# Antibody substitutions at the surface of an HMA domain-containing protein

The target was an HMA domain-containing protein from Pseudomonadota: MSETLDVKVEGMSCGGCSSRLEKALLEIPGVTDVKASHETGDVRVTTDGAAVPRAALETVIEETGFDIARG

The starting antibody Fv, with heavy (HC) and light (LC) chains each numbered sequentially, was: VH: EVQLVQSGAEVKKPGSSVKVSCKASGGIFKNYPISWVRQAPGQGLEWMGVIRPLKGTTNYAQKFQGRVTITADESTSTAYMELSSLRSEDTAVYYCARDDSPYHPTNLHYWGQGTLVTVSS VL: NFMLTQPHSVSESPGKTVTISCTRSSGSKKISLVQWYQQRPGSAPTTVIYEDDKRPSGVPDRFSGSIDSSSNSASLTISGLKTEDEADYYCQSYGYVSRASVFGGGTKLTVL

Folding the sequences together gives this model.
């Protein structure tokens, strides 16, 4: 029942940046794990099966100072 | 060099409004969210709200919703906080504050000098 | 929304170590990304710890921060206490879902 969501993020230039994003995304109800790579910009979010809207993820990513990659 | 310089102290009557300014220098103004925090005499710090000039968005603490308006003027690099329907319990020092890093409002590293607003009859 | 709870006051002798706690309310997500501010009388707050355990440039290494996930609390630890450390200390965290900052109630540190 866990599910994963993948998002590509720009502006995440160091390990401290990815750690901040991981901690912020864990605030979203239903999110149980987050793996963010500052080297690739890949962010994988694991949920407990609750419906977590992609827009909620994107809002938090932008609140932490990063951008969503659209390409 | 980041500096936040606020307008001077004000004395106001109950029921009126006050508008405090916060002129920012250092960095590109619109890239830095500005928060407002107040402190009543002998009391703790109380967050009032934030403006993100780049996005043109604001968010306010529930306690102040409906009474506070935070605005920004990029041409003067100045943020404003207006509090209406003043009561004696609004007597406080009002601070503007900003992060060291752009775009996110989490670490209030730079603080203005504070503006004392006194509400008395 | 969540709350951050601090003790009202703490005291300790010069040269000793003090720890100030900051507990995030139950029923909320884990405490993280906590800032600590020092405020001396008549002055604006200054940051002594940010993002849980990081020190800004110019803050002595006798100031440290930590998180205890089991108690859902943050701690500010000041070792080698000096009389100039006498101040009010506030924890703060930003709610990324609520988009609002929360301050603890503050702790008055007395150095005797």
């Amino acid at each position: 029942m866990s599910e994963t969501l993948d998002v590509k993020v720009e502006g995440m230039s160091c390990g401290g940046c990815s750690s901040r994003l991981e901690k912020a995304l864990l605030e979203i109800p239903g999110v149980t794990d987050v793996k963010a790579s500052h080297e690739t910009g890949d962010v994988r979010v694991t949920t407990d099966g609750a419906a977590v809207p992609r827009a909620a993820l994107e809002t938090v990513i932008e609140e932490t100072g990063f951008d969503i990659a659209r390409g | 060099e980041v500096q936040l310089v606020q307008s001077g102290a004000e004395v106001k009557k109950p029921g009126s409004s006050v508008k405090v300014s916060c002129k920012a220098s250092g960095g590109i103004f619109k890239n830095y969210p500005i928060s407002w925090v107040r402190q009543a005499p002998g009391q703790g710090l109380e967050w009032m709200g934030v403006i993100r000039p780049l996005k043109g968005t604001t968010n306010y603490a529930q306690k102040f919703q409906g009474r506070v308006t935070i605005t920004a003027d990029e041409s003067t690099s100045t943020a404003y906080m207006e509090l209406s329907s003043l009561r004696s319990e609004d007597t406080a020092v009002y601070y503007c504050a900003r992060d060291d890093s752009p775009y996110h409002p989490t670490n209030l590293h730079y603080w203005g000098q504070g503006t004392l607003v006194t509400v008395s009859s | 929304n969540f709350m951050l709870t601090q003790p009202h006051s703490v005291s300790e002798s010069p040269g000793k170590t003090v720890t100030i706690s900051c507990t995030r309310s139950s029923g909320s997500k884990k405490i993280s990304l906590v800032q600590w501010y020092q405020q001396r009388p008549g002055s604006a707050p200054t940051t002594v710890i940010y993002e849980d355990d990081k020190r800004p440039s110019g803050v002595p290494d006798r100031f440290s921060g930590s998180i205890d996930s089991s108690s859902n609390s943050a701690s500010l630890t000041i070792s080698g206490l000096k009389t100039e450390d006498e101040a009010d200390y506030y924890c703060q965290s930003y709610g990324y879902v609520s988009r609002a900052s929360v301050f603890g109630g503050g702790t008055k540190l007395t150095v005797l």

All complexes were modeled, and the binding outcomes are predictions drawn from them rather than measurements.

## The CDR3 loops of both chains

The first candidate carried LC Y96R in CDR-L3. The tyrosine lay against target A24, E27, V60, E63 and T64, and its backbone hydrogen-bonded to E27. The substitution decreased predicted affinity. The variant could not be placed reliably on the target, so its contacts offered no explanation.

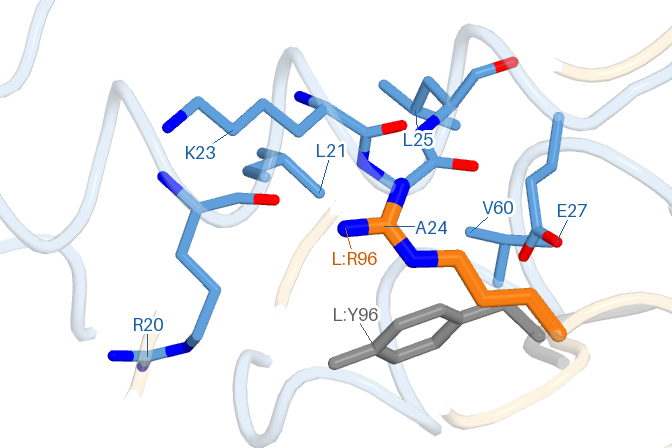
LC Y96R overlaid on the parent's pose near target A24, E27 and V60, with the old side chain gray, the new one orange and the target blue. The close-ups each come from a single predicted structure, whose polar contacts are dashed; only those that persist from model to model count as bonds in the text.

HC Y103K replaced a CDR-H3 tyrosine that rested on target G65. With it in place, predicted binding was much stronger than for the starting design. The lysine formed a salt bridge with target D67, and HC P105 settled against target E63. A long, positive side chain probably suited this acidic stretch. This candidate became the parent sequence.

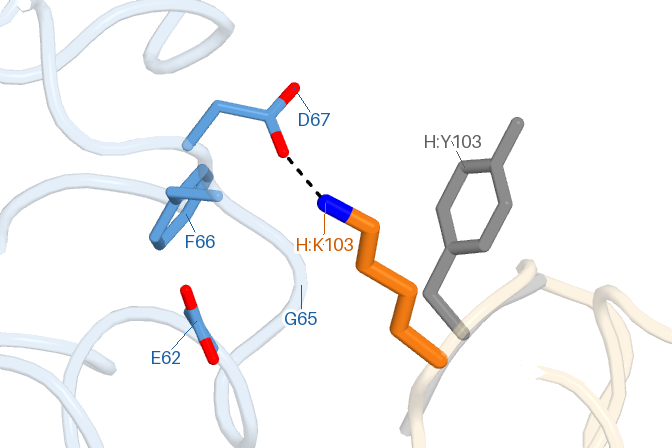
HC Y103K beside target E62, G65, F66 and D67.

LC Y96F removed the hydroxyl from the tyrosine lying between target A24 and V60. The variant was predicted to bind less strongly. Phenylalanine kept the same contacts, but two were lost elsewhere in the packing: HC P105 with target E63, and LC L33 with target A24. The hydroxyl may have helped seat the wider interface.

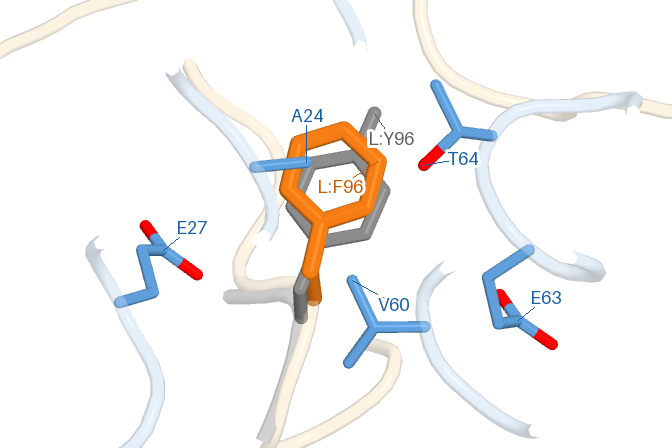
LC Y96F among target A24, E27, V60, E63 and T64.

HC H104G removed a CDR-H3 side chain that leaned on target R20 and T64. The change lowered computed affinity. Glycine only grazed target E63, and neighboring HC K103 lost its salt bridge and sat near the like-charged target R20. A more flexible loop may have let the lysine stray.

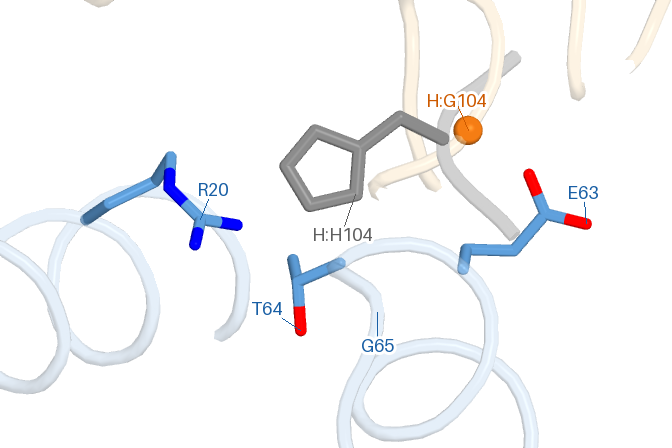
HC H104G with target R20, E63, T64 and G65.

## Target K23 and the loop around D67

LC S32V changed a CDR-L1 serine that touched target K23. Modeled binding was weaker than for the parent sequence. Valine still met K23, but contacts slipped elsewhere, including that of LC R99 with target T59. The branched side chain may have nudged the binder out of position.

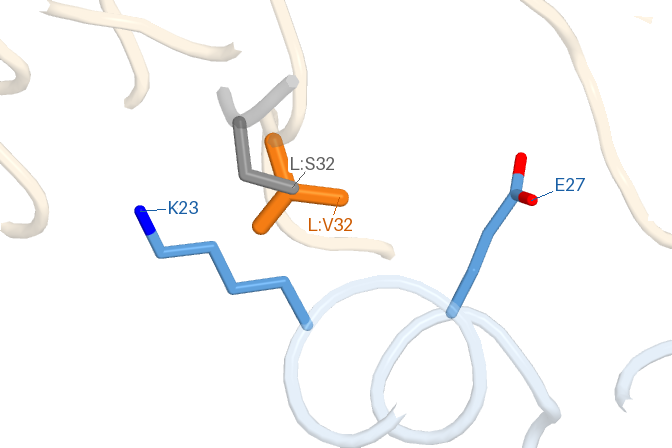
LC S32V next to target K23 and E27.

HC K103T put a short, neutral residue in place of the lysine paired with target D67. The variant was expected to bind far less strongly. Threonine only skimmed the surface, and HC H104 came away from target T64. This suggested that the position needed the lysine's reach, its charge or both.

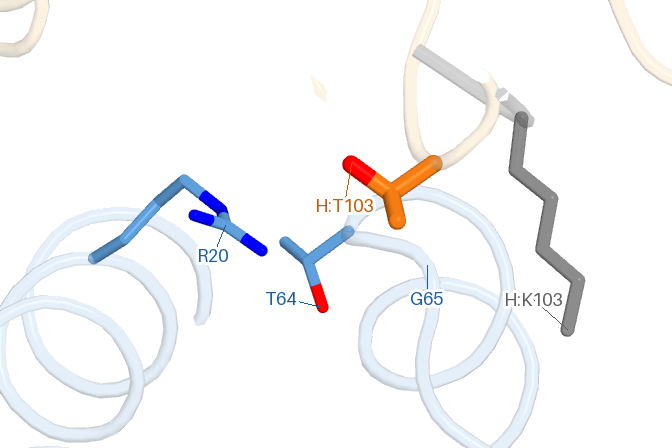
HC K103T near target R20, T64 and G65, with the parent overlaid on the variant's pose.

## CDR-L3 between target E63 and E27

LC Y94R replaced a tyrosine that lay against target E63 and hydrogen-bonded to it. The substitution sharply reduced predicted affinity. Arginine made a salt bridge with E63 and a hydrogen bond to its backbone, while HC H104 lost touch with target T64. With HC R52 and LC R99 already paired to E63, another positive charge was perhaps worth less than the ring's fit.

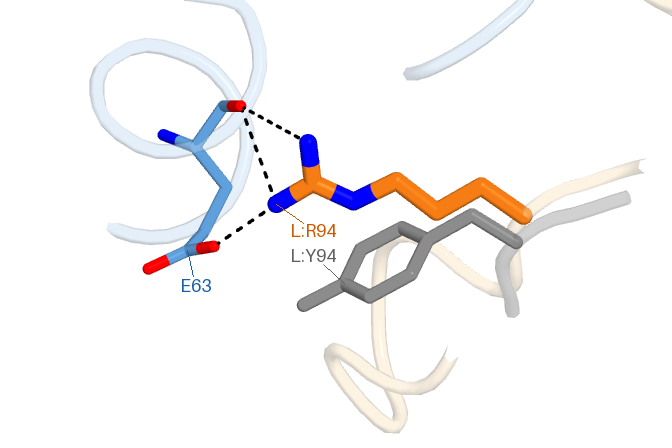
LC Y94R beside target E63.

LC V97R exchanged a valine nestled against target E27 and I28. With arginine there, computed binding was far weaker than for the parent sequence. The model settled on no dependable arrangement, leaving the cause uncertain, though the spot may have been too tight for a long, charged side chain.

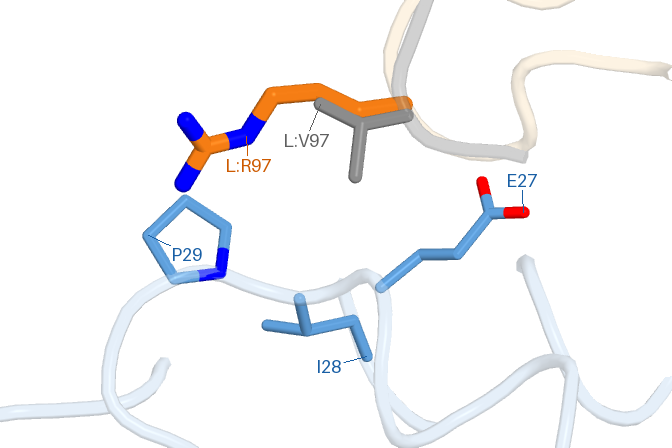
LC V97R overlaid on the parent's pose near target E27, I28 and P29.

## The charges at target D67 and R20

HC K103E reversed the charge of the residue bridging to target D67. This variant was predicted to bind much less strongly. Glutamate made only glancing contacts, and the salt bridge between HC K55 and target E62 also disappeared. The target's nearby acidic residues probably repelled it.

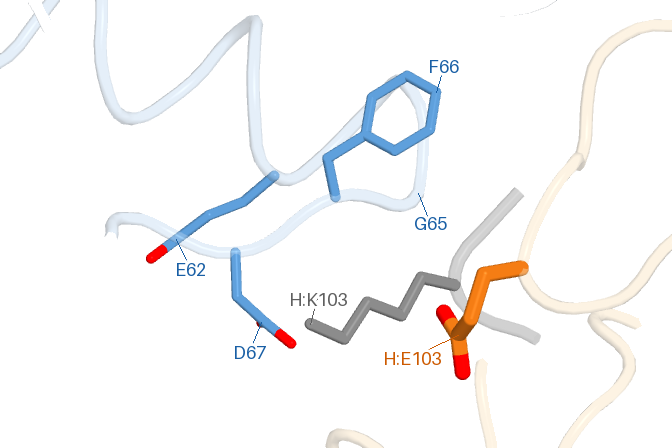
HC K103E with target E62, G65, F66 and D67.

LC E51I replaced the CDR-L2 glutamate that lay against target R20 in a salt bridge. The change greatly decreased modeled affinity. No trustworthy pose emerged, but isoleucine cannot balance a positive charge, so R20 was plausibly left without its partner.

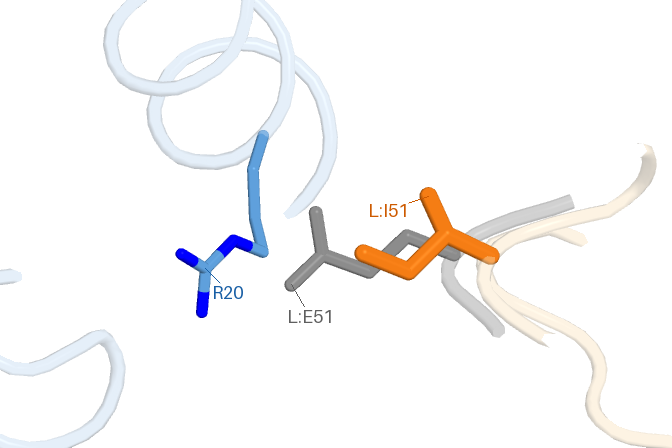
LC E51I beside target R20.

## CDR-H3 over target E63 and T64

HC P105Y swapped out a proline resting on target E63. With tyrosine in place, predicted binding was weaker than for the parent sequence. The tyrosine kept that contact and added a hydrogen bond, but HC R52 lost its salt bridge to E63, and LC V97 left target I28. The new bond apparently did not repay those losses.

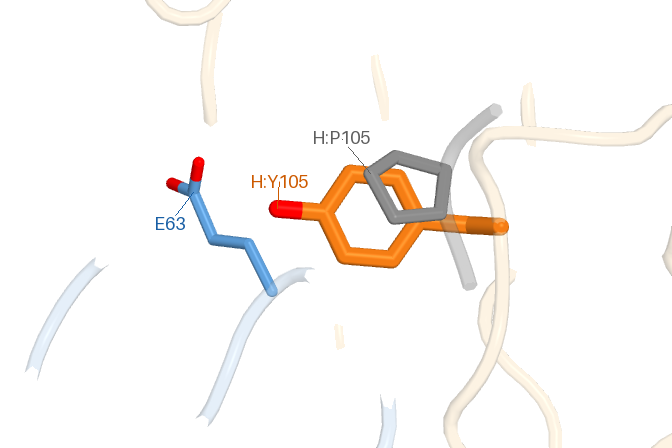
HC P105Y next to target E63.

HC H104S replaced the histidine touching target R20 and T64. The variant was expected to bind more strongly. Serine hydrogen-bonded to the backbone of target E63, although LC V97 lost its contact with target I28. A small polar group may have anchored the loop in a way glycine could not. The substitution joined HC Y103K in the parent sequence.

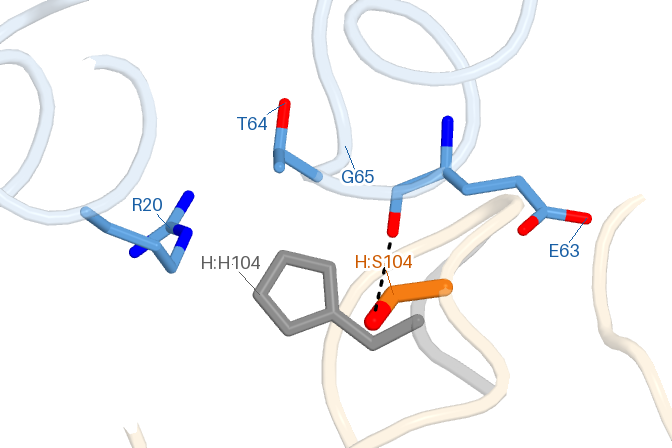
HC H104S among target R20, E63, T64 and G65.

## The margins of the CDR3 loops

LC A100Y enlarged a CDR-L3 alanine that had no consistent contact with the target. The substitution left predicted affinity about the same and was not kept. The tyrosine did not engage the target either. Elsewhere, LC V97 regained target I28 while LC R24 lost its salt bridge to target E27, changes that may have offset each other.

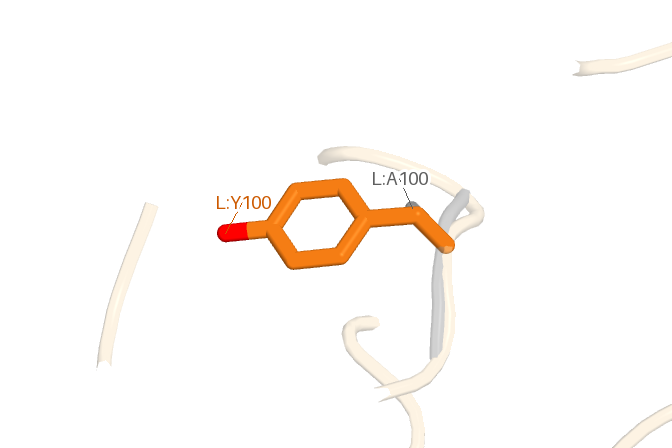
LC A100Y, with no target residue close enough to draw.

LC G95V added a side chain to a CDR-L3 glycine that brushed target E27. Computed binding was far weaker than for the parent sequence. Valine also just brushed E27, but HC K103 and S104 lost their hydrogen bonds to the target backbone. Glycine may have allowed a loop shape that kept both chains seated.

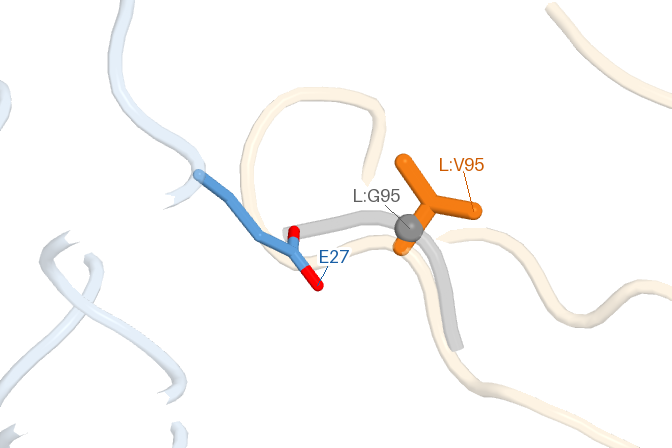
LC G95V near target E27.

HC S101V altered a CDR-H3 serine with no lasting target contact. The change increased predicted affinity and was carried into the parent sequence. Valine only lightly touched target R20, T64 and G65, and LC R24 lost its salt bridge, so the contacts did not explain the gain. Valine may have steadied the loop.

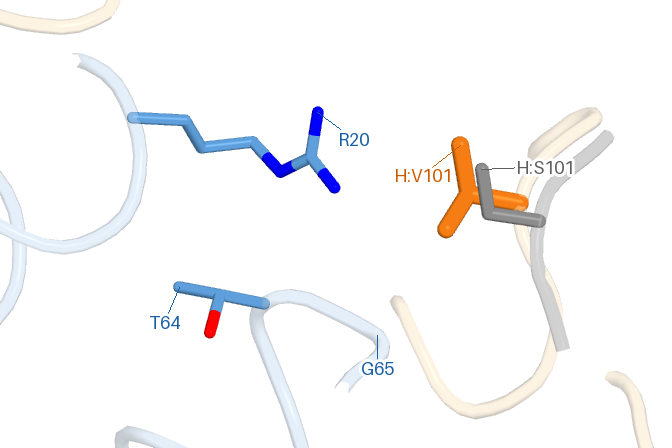
HC S101V with target R20, T64 and G65.

## The target helices at A24 and E63

LC Y96S shrank the tyrosine spanning target A24, E27, V60, E63 and T64. With serine in place, modeled binding was weaker than for the parent sequence. Serine kept the E27 and V60 contacts and hydrogen-bonded to the A24 backbone, but no longer reached E63 or T64. It was probably too small to cover both helices.

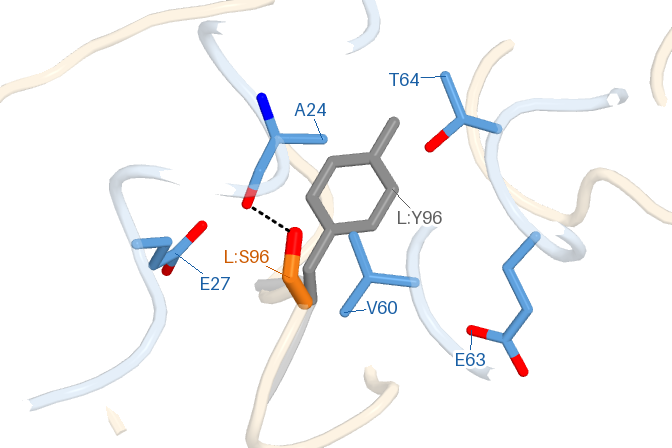
LC Y96S among target A24, E27, V60, E63 and T64.

LC Y96I put a branched hydrophobic residue in place of the same helix-spanning tyrosine. The variant was predicted to bind far less strongly. Isoleucine contacted only target E27 and V60 and lacked the backbone hydrogen bond to E27. Phenylalanine and serine had both kept that bond, which may explain their smaller penalties.

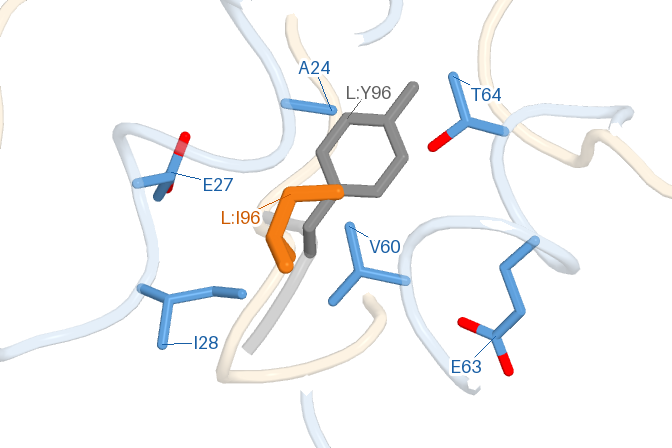
LC Y96I with target A24, E27, I28, V60, E63 and T64.

HC S104N lengthened the residue hydrogen-bonded to the backbone of target E63. The substitution decreased computed affinity. Asparagine lost that bond and only grazed target R20, E63 and T64. Together with histidine and glycine, it suggested that the position favored a hydrogen-bond donor of just serine's length.

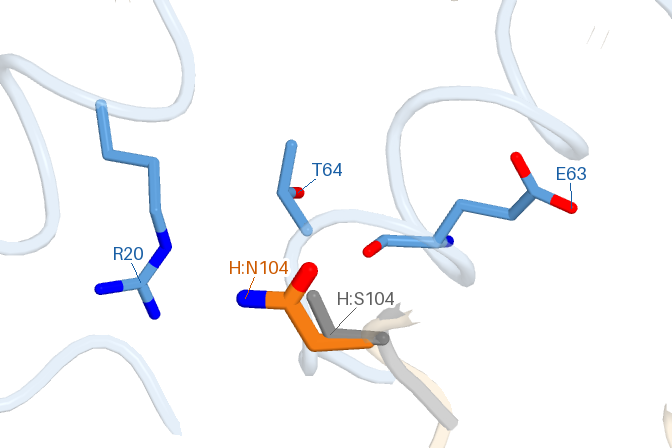
HC S104N beside target R20, E63 and T64.

## The interface as a whole

The best design combined HC S101V, Y103K and H104S, and was predicted to bind far more strongly than the starting design.

Its sequence was: VH: EVQLVQSGAEVKKPGSSVKVSCKASGGIFKNYPISWVRQAPGQGLEWMGVIRPLKGTTNYAQKFQGRVTITADESTSTAYMELSSLRSEDTAVYYCARDDVPKSPTNLHYWGQGTLVTVSS VL: NFMLTQPHSVSESPGKTVTISCTRSSGSKKISLVQWYQQRPGSAPTTVIYEDDKRPSGVPDRFSGSIDSSSNSASLTISGLKTEDEADYYCQSYGYVSRASVFGGGTKLTVL

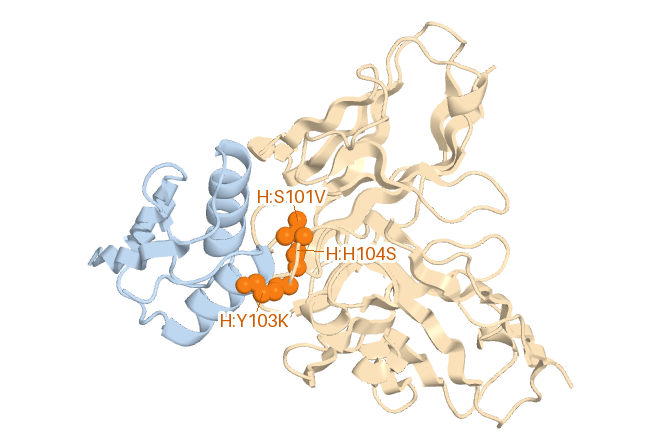
The final complex, with the target pale blue, the binder pale orange and the side chains changed by HC S101V, Y103K and H104S as orange spheres.

The predictions favored a binder that matched the target's two charged patches. On the acidic side, HC K103 paired with target D67, HC K55 with E62, and HC R52 and LC R99 with E63. On the basic side, LC E51 and D52 met target R20 and K23. Of these binder positions, only HC 103 and LC 51 were varied, and replacing either charged residue carried a large predicted cost.

Between the patches, the models preferred particular shapes: tyrosine at LC 96 across the two helices, tyrosine at LC 94 and proline at HC 105 against target E63, and serine at HC 104 to reach its backbone. They also favored valine at HC 101, despite its slight contact.

The predictions argued against added bulk at LC 32 and 95, against arginine at LC 94, 96 or 97 even with target glutamates nearby, and against gaining one polar bond at the expense of established contacts.